# Shaping a minibinder against a bacterial MoaD/ThiS family protein

The target was a bacterial protein of the MoaD/ThiS family, whose members are best known as small sulfur carriers. Its site combined helices, strands and loops, with nonpolar side chains lying among polar ones.

Target sequence: MSVSIHIPTALRPYADRQATVEAEGGDVAELLQHLVQSHPQLRPHLFTADGQLRSFVNVYVNDEDIRYTGSERTPVKPSDTLSIIPSIAGGCCAGRCCGSHRL

Starting minibinder, a helical protein of 84 residues: SMYARREARRLAYRIAEELRRGEYESALRNAEELLEILRRNSDEELTDLFLRSFIEAVKDPSEENIEFFLSELIGIIKEVFPNQ

The predicted pose of the binder on its target:
Amino acid sequence: MSVSIHIPTALRPYADRQATVEAEGGDVAELLQHLVQSHPQLRPHLFTADGQLRSFVNVYVNDEDIRYTGSERTPVKPSDTLSIIPSIAGGCCAGRCCGSHRL
Amino acid sequence: SMYARREARRLAYRIAEELRRGEYESALRNAEELLEILRRNSDEELTDLFLRSFIEAVKDPSEENIEFFLSELIGIIKEVFPNQ
């Protein structure tokens, strides 16, 4: 069973220009590992040399930031969609554009 | 070194604005200056990430890509100069 991962436009050159990539895994950590194994050029944009997710990269399962649901151990189902979203990108849904114009 | 973080942030926002306006020669000069600041204060991994991201933003300077580039750059600066 695979889960759809939405790729932001800026990262699509590293994912064969796909807006959505299918990956296998039961939680966010497994999905991201499968993603970067399939597309190695994504790794330095998503992870530090220590293997930690970069602080300016946010991951959402459906419409909820995983920092509030269990971080990389957040379980996922095939009906879910994972989104990789930069922290100051123009997404307004989490209330971020209501706070400040500068980050 | 404290003023280097402030200068790096100023350059980051300047570069993004110049890309939005299509001022690529000026953006390149400011990117070279920022690269020098980062090289003096960080390793090759972060400077290579900056360079790759800048090149992609120049190749496709849409608003979304410029915002992503700026987001990455501010994050890189925070990793290089962790004191806010």

On the target, the site took in the stretch from Pro8 to Tyr14, a helical patch bearing Gln41, Pro44 and His45, and the segments from Arg54 to Val57 and from Ile84 to Ile88.

All structures and outcomes described here were predicted by a model, and none was measured in an experiment. Each mutant was made from the working design, meaning the best sequence up to that point, and its substitutions were carried forward only if it improved on that design.

## Helices 3 and 4 of the binder

The first mutant changed Arg52 to Phe in helix 3 and Glu79 to Ala in helix 4, and was less likely to bind, by the model. Two charged side chains had become nonpolar. Neither this mutant nor the starting design could be placed reliably on the target, so there were no contacts to explain the decline.

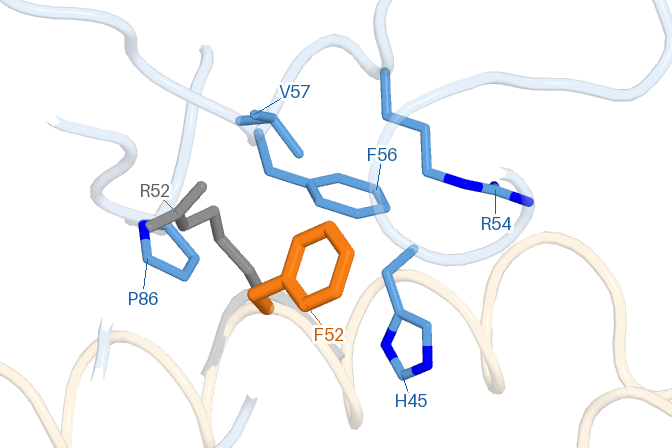
Arg52 to Phe, with the old binder laid onto the new pose, the old side chain in gray, the new one in orange, and target His45, Arg54, Phe56, Val57 and Pro86 in blue. These views use one predicted model apiece and draw its polar contacts as dashes; a bond that most other predictions lack is treated as absent in the text.

Changing Asn65 to Arg in helix 4 left predicted binding about the same. With the longer, positively charged side chain, the binder's placement remained uncertain, and the starting sequence stayed the working design.

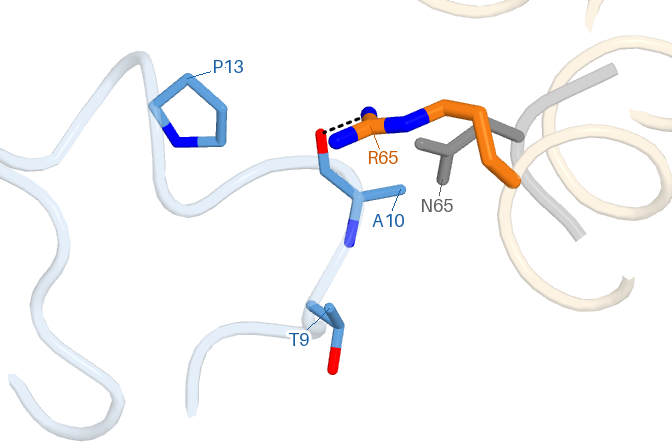
Asn65 to Arg, with target Thr9, Ala10 and Pro13.

Leu49 to Ile in helix 3, together with Glu64 to Tyr in helix 4, was predicted to weaken binding. The model again found no dependable arrangement of the two chains, and the loss could not be assigned to either substitution.

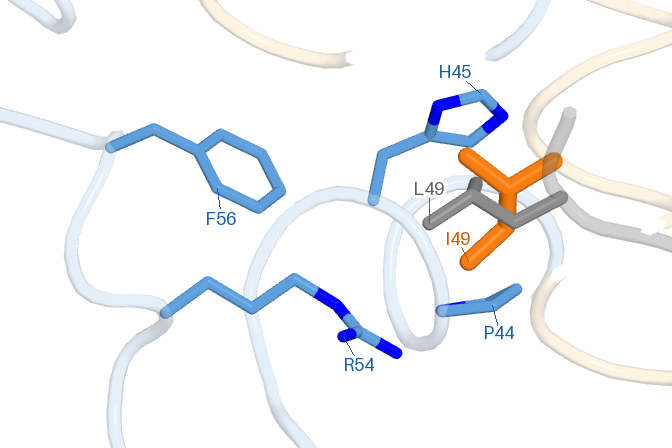
Leu49 to Ile, with target Pro44, His45, Arg54 and Phe56.

Phe68 to Trp, in helix 4, was predicted to strengthen binding and was carried forward. The binder now took up a well-defined position, with Trp68 resting against target Pro8, Ala10, Leu11, Val57, Ile84 and Pro86. These residues came from separate parts of the chain to form one nonpolar pocket. Tryptophan's double ring probably filled it more completely than phenylalanine's single ring could, giving the helix an anchor.

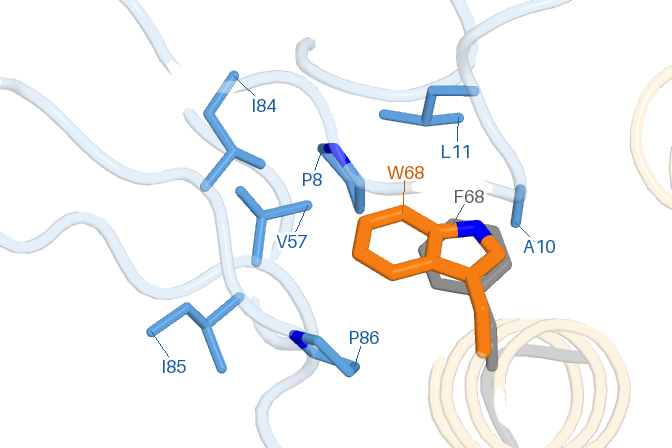
Phe68 to Trp, with target Pro8, Ala10, Leu11, Val57, Ile84, Ile85 and Pro86.

A mutant combining Leu49 to Arg and Glu56 to Asp, both in helix 3, was far less likely to bind, by the model. In the working design, Leu49 lay against target Pro44 and His45, and Glu56 against target Pro13. The mutant had no reliable placement. Putting a charge on a nonpolar contact and shortening the acidic side chain could each have spoiled the packing.

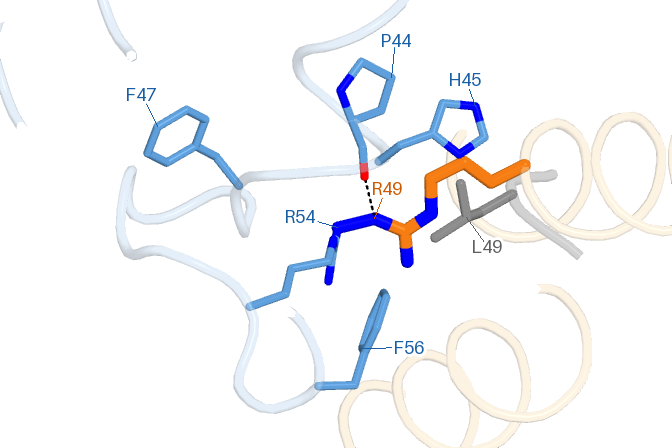
Leu49 to Arg, with target Pro44, His45, Phe47, Arg54 and Phe56.

## Around target His45 and Phe56

Ser71 to Ala and Val80 to Ala, both in helix 4, were together predicted to strengthen binding greatly, and both entered the working design. Ser71 had formed a hydrogen bond to the backbone of target Ser87, whereas Ala71 only grazed target Phe56, Pro86, Ser87 and Ile88. The binder's Trp68 also gained contact with Phe56. Position 80 had no lasting contact before or after. Alanine favors helices and may have let this one settle better against a largely nonpolar surface, although neither substitution was tested alone.

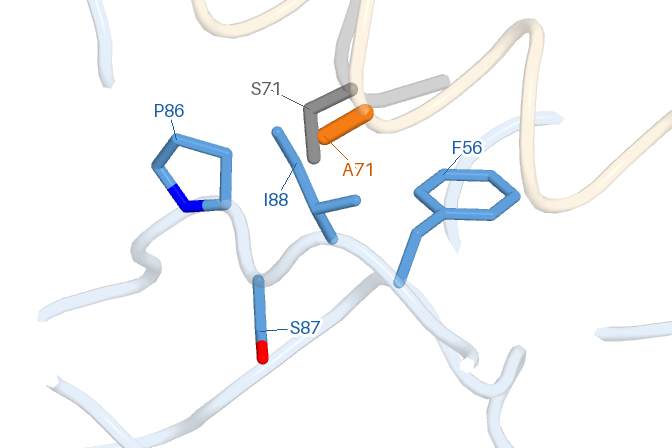
Ser71 to Ala, with target Phe56, Pro86, Ser87 and Ile88.

Glu72 to Leu, in helix 4, was predicted to weaken binding sharply. Glu72 had done two jobs, hydrogen bonding to target His45 while lying against target Phe56, and with leucine the model could no longer settle on a complex. Leucine can pack on an aromatic ring, but its side chain cannot form hydrogen bonds, which suggested that the polar tip of glutamate mattered.

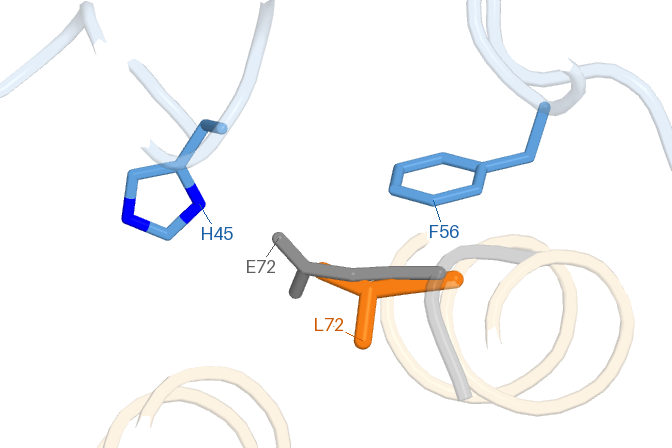
Glu72 to Leu, with target His45 and Phe56.

With Arg9 to Phe in helix 1 and Ala71 to Trp in helix 4, the binder was much less likely to bind, by the model. Position 9 made no persistent contact in either form. Trp71 leaned on target Ile88, but the binder's Ile74 lost its contact with that residue, and Trp68 lost target Phe56. The bulky ring seemed to have gained its own contact at its neighbors' expense, though an effect of Phe9 could not be excluded.

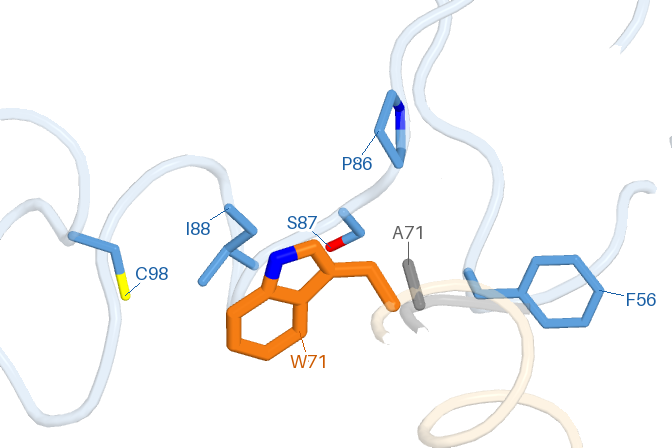
Ala71 to Trp, with target Phe56, Pro86, Ser87, Ile88 and Cys98.

Leu46 to Ile and Arg52 to Asn, paired in helix 3, were predicted to weaken binding. Position 46 brushed target Arg54 with either side chain. Arg52, however, had packed against target Tyr14 and hydrogen bonded to target His45, while the shorter Asn52 scarcely reached Tyr14. That lost reach was the likelier cause, and a new contact between binder Glu45 and target Ala49 did not make up for the changes.

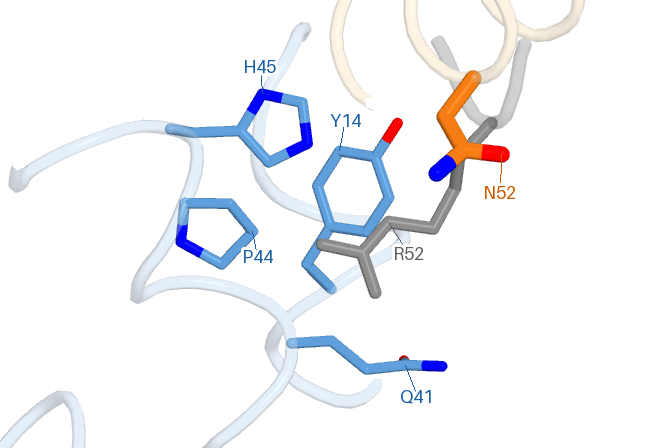
Arg52 to Asn, with target Tyr14, Gln41, Pro44 and His45.

Changing Gly75 to Trp in helix 4 made binding far less likely, by the model. Gly75 had lightly touched target Ser55 and Phe56, and the mutant had no trustworthy position on the target. A light contact need not mean spare room: the helix probably passed too close here to accommodate so large a side chain.

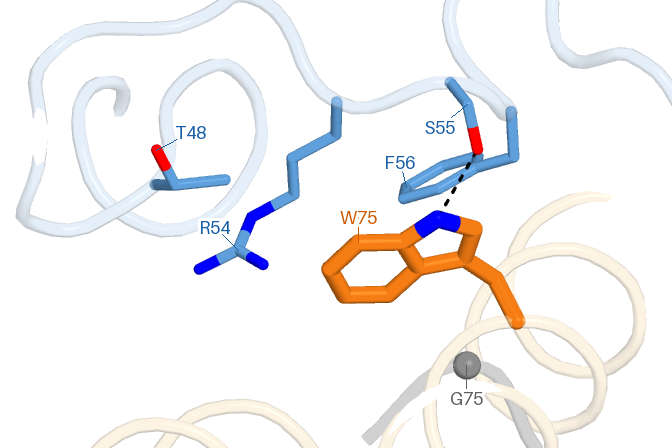
Gly75 to Trp, with target Thr48, Arg54, Ser55 and Phe56.

Glu64 to Pro with Glu72 to Val, both in helix 4, was predicted to weaken binding severely. Glu64 had rested on target Thr9 and hydrogen bonded to both its side chain and its backbone, while Glu72 had engaged target His45 and Phe56. Neither new side chain could supply such bonds, and the docking became uncertain. The result agreed with the earlier leucine at position 72, but left the proline's share unknown.

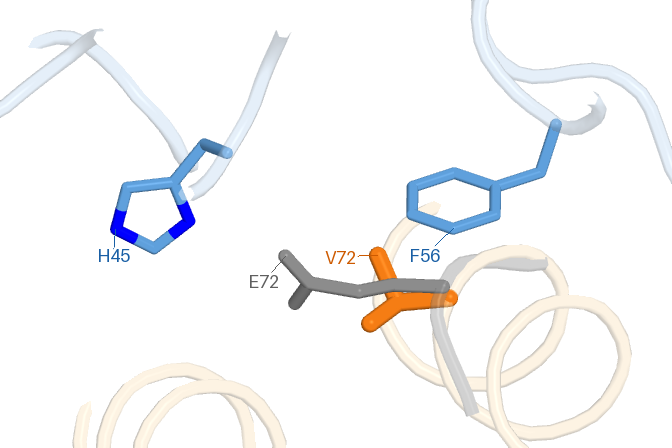
Glu72 to Val, with target His45 and Phe56.

## Helix 3 and its surroundings

Glu45 to Arg, in helix 3, left the binder much less likely to bind, by the model. Glu45 had formed a salt bridge with target Arg54. Arg45 lay against target Ala49 instead, and the binder's Trp68 lost contact with target Val57. Reversing the charge presumably turned attraction into repulsion, with effects that reached the nonpolar pocket.

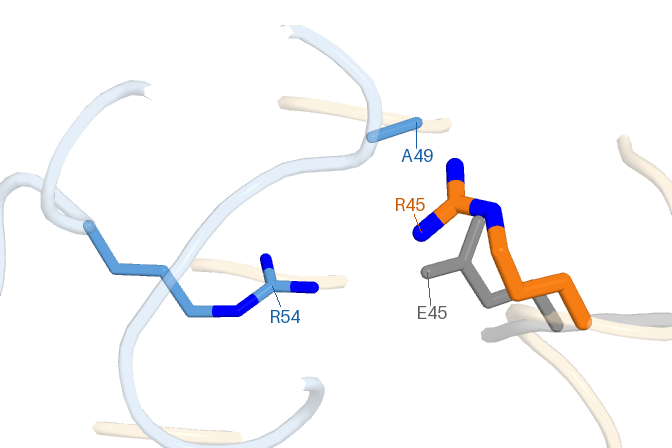
Glu45 to Arg, with target Ala49 and Arg54.

Arg52 to Asn returned alongside Ser53 to Asp, also in helix 3, and the pair was predicted to weaken binding greatly. Asn52 again gave up the bond to target His45 and kept only a faint contact with target Tyr14. Asp53 hydrogen bonded to both, where Ser53 had merely skimmed His45. These new bonds did not rescue the mutant, perhaps because they could not repay the cost of stripping water from a charged group.

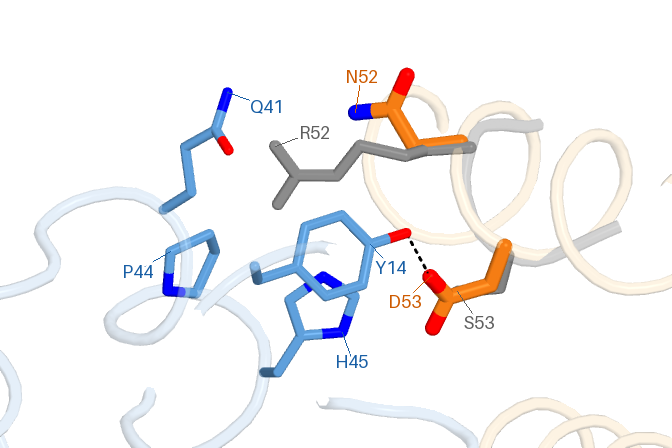
Arg52 to Asn and Ser53 to Asp, with target Tyr14, Gln41, Pro44 and His45.

Glu18 to Asn in helix 1 and Asp43 to Pro in the loop before helix 3 made the design more likely to bind, by the model, and both were kept. Neither position touched the target consistently, before or after, so the contacts did not explain the gain. Proline may have stiffened the loop, or the removal of two negative charges may have helped.

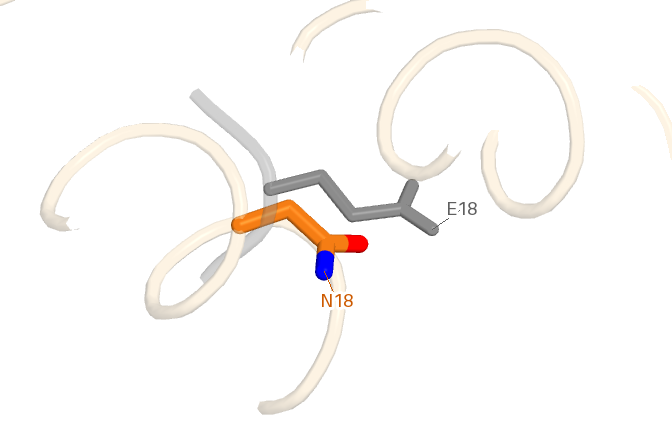
Glu18 to Asn, with no target residue near enough to be drawn.

Leu49 to Lys in helix 3, combined with Glu72 to Asp in helix 4, was predicted to weaken binding by a wide margin. Leu49 had covered target Pro44 and His45, and Glu72 had contacted target His45 and Phe56, but the mutant could not be positioned with any certainty. Aspartate kept the charge of glutamate with less reach, while lysine brought a charge to a packing position. Either could have been responsible.

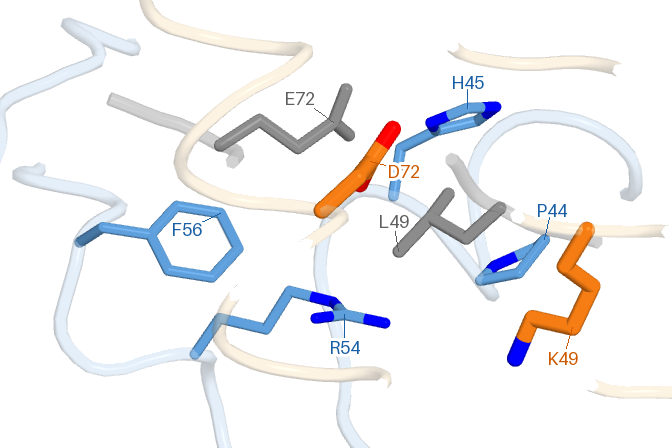
Leu49 to Lys and Glu72 to Asp, with target Pro44, His45, Arg54 and Phe56.

The helix 3 mutant carrying Leu49 to Val and Glu56 to Arg was also far less likely to bind, by the model. The old contacts, Leu49 with target Pro44 and His45 and Glu56 with target Pro13, gave way to an ill-defined complex. Valine is nonpolar but shorter than leucine and less suited to helices. Its effect could not be separated from the charge reversal at position 56.

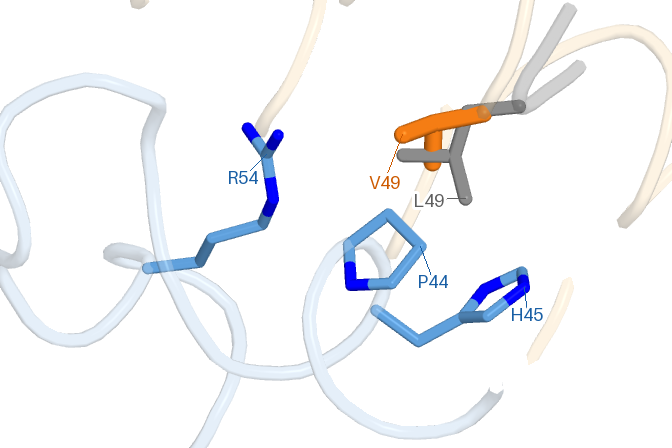
Leu49 to Val, with target Pro44, His45 and Arg54.

## The patches at target Ala10 and Pro44

Changing Trp68 to Phe, the starting residue at this helix 4 position, was predicted to weaken binding. Phe68 retained target Pro8, Ala10, Leu11 and Pro86 but no longer reached Phe56, Val57 or Ile84. Nearby, binder Glu64 and Asn65 stopped packing against target Thr9, and Asn65 lost its hydrogen bond to it. New contacts from Leu49 to target Arg54 and from Ala71 to target Ile88 did not compensate, supporting the idea that the larger ring spanned the pocket better.

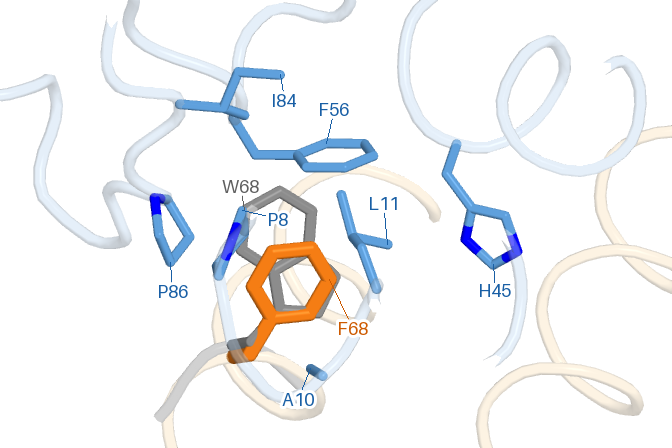
Trp68 to Phe, with target Pro8, Ala10, Leu11, His45, Phe56, Ile84 and Pro86.

Asn65 to His, in helix 4, was predicted to strengthen binding and joined the working design. Asn65 had touched target Thr9 and Ala10, hydrogen bonding to the former and to the backbone of the latter. His65 kept only the packing against Ala10, while binder Trp68 gained contact with target Ile85. The compact ring may have let the anchor seat better. Arginine had made no clear difference here, but was tried before Trp68 was present.

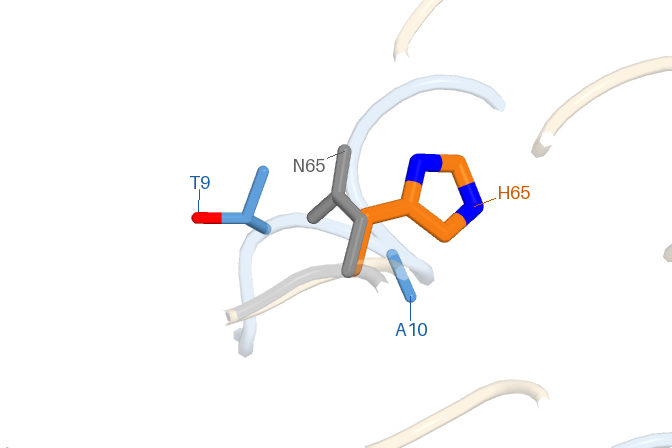
Asn65 to His, with target Thr9 and Ala10.

Leu49 to Gln, in helix 3, made binding much less likely, by the model. Gln49 left leucine's place against target Pro44 and His45 and hydrogen bonded to target Arg54. Binder Glu45 lost its salt bridge to that arginine, and binder Arg52 lost its bonds to target His45 and the Gln41 backbone. As the only mutant to isolate position 49, this one suggested that leucine's packing held the neighboring polar contacts in register.

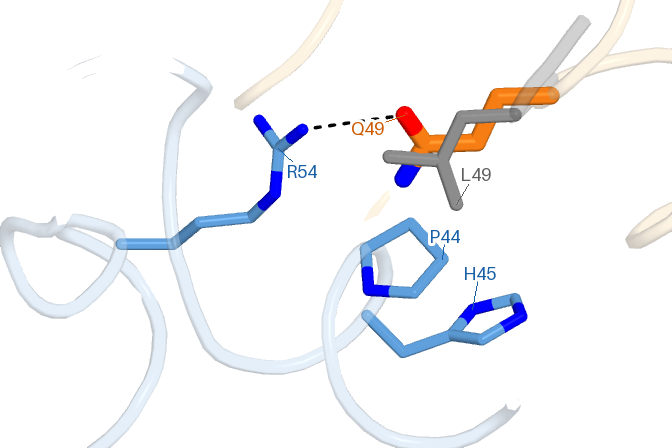
Leu49 to Gln, with target Pro44, His45 and Arg54.

## The whole interface

The best design carried Glu18 to Asn, Asp43 to Pro, Asn65 to His, Phe68 to Trp, Ser71 to Ala and Val80 to Ala. By the model, it was far more likely to bind than the starting design, and its interface was predicted with confidence.

Final sequence: SMYARREARRLAYRIAENLRRGEYESALRNAEELLEILRRNSPEELTDLFLRSFIEAVKDPSEEHIEWFLAELIGIIKEAFPNQ

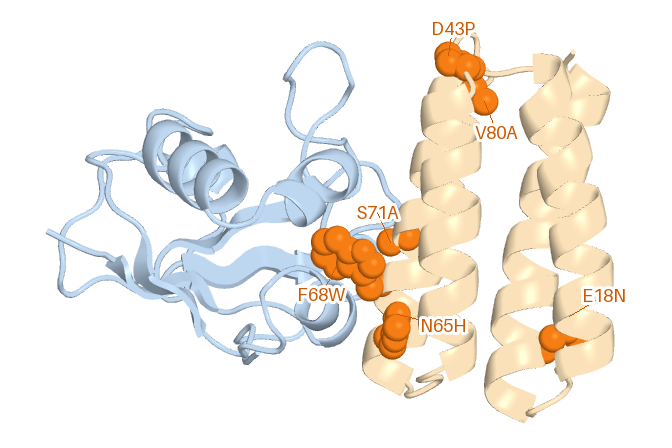
The whole final complex, with the target in pale blue, the binder in pale orange and the side chains that differ from the start as orange spheres.

Against this target, the predictions favored a large aromatic anchor on helix 4, with Trp68 filling the pocket formed by target Pro8, Ala10, Leu11, Phe56, Val57 and Ile84 to Pro86. Around it they favored small residues at binder positions 71 and 75, and histidine at 65 against target Ala10. The binder's Leu70, Ala71 and Ile74 offered a nonpolar surface to target Ile88, and Glu64 hydrogen bonded to target Thr9.

On helix 3, the model preferred nonpolar Leu49 against target Pro44 and His45, with long charged side chains nearby. Arg52 reached target Tyr14, Gln41 and His45, Glu72 from helix 4 also bonded to His45, and Glu56 lay against target Pro13 and Tyr14. Target Arg54 paired with the binder's acidic Glu45 and Glu79, although only Glu45 was tested alone.

The predictions argued against a polar residue at position 49, a positive charge at 45, a nonpolar residue at 72, a smaller ring at 68 and bulk at 75. Paired substitutions also cautioned against bulk at 71 and a shorter side chain at 52. Overall, they favored preserving the anchor's fit and the existing contacts to target His45 and Arg54 over adding hydrogen bonds at their expense.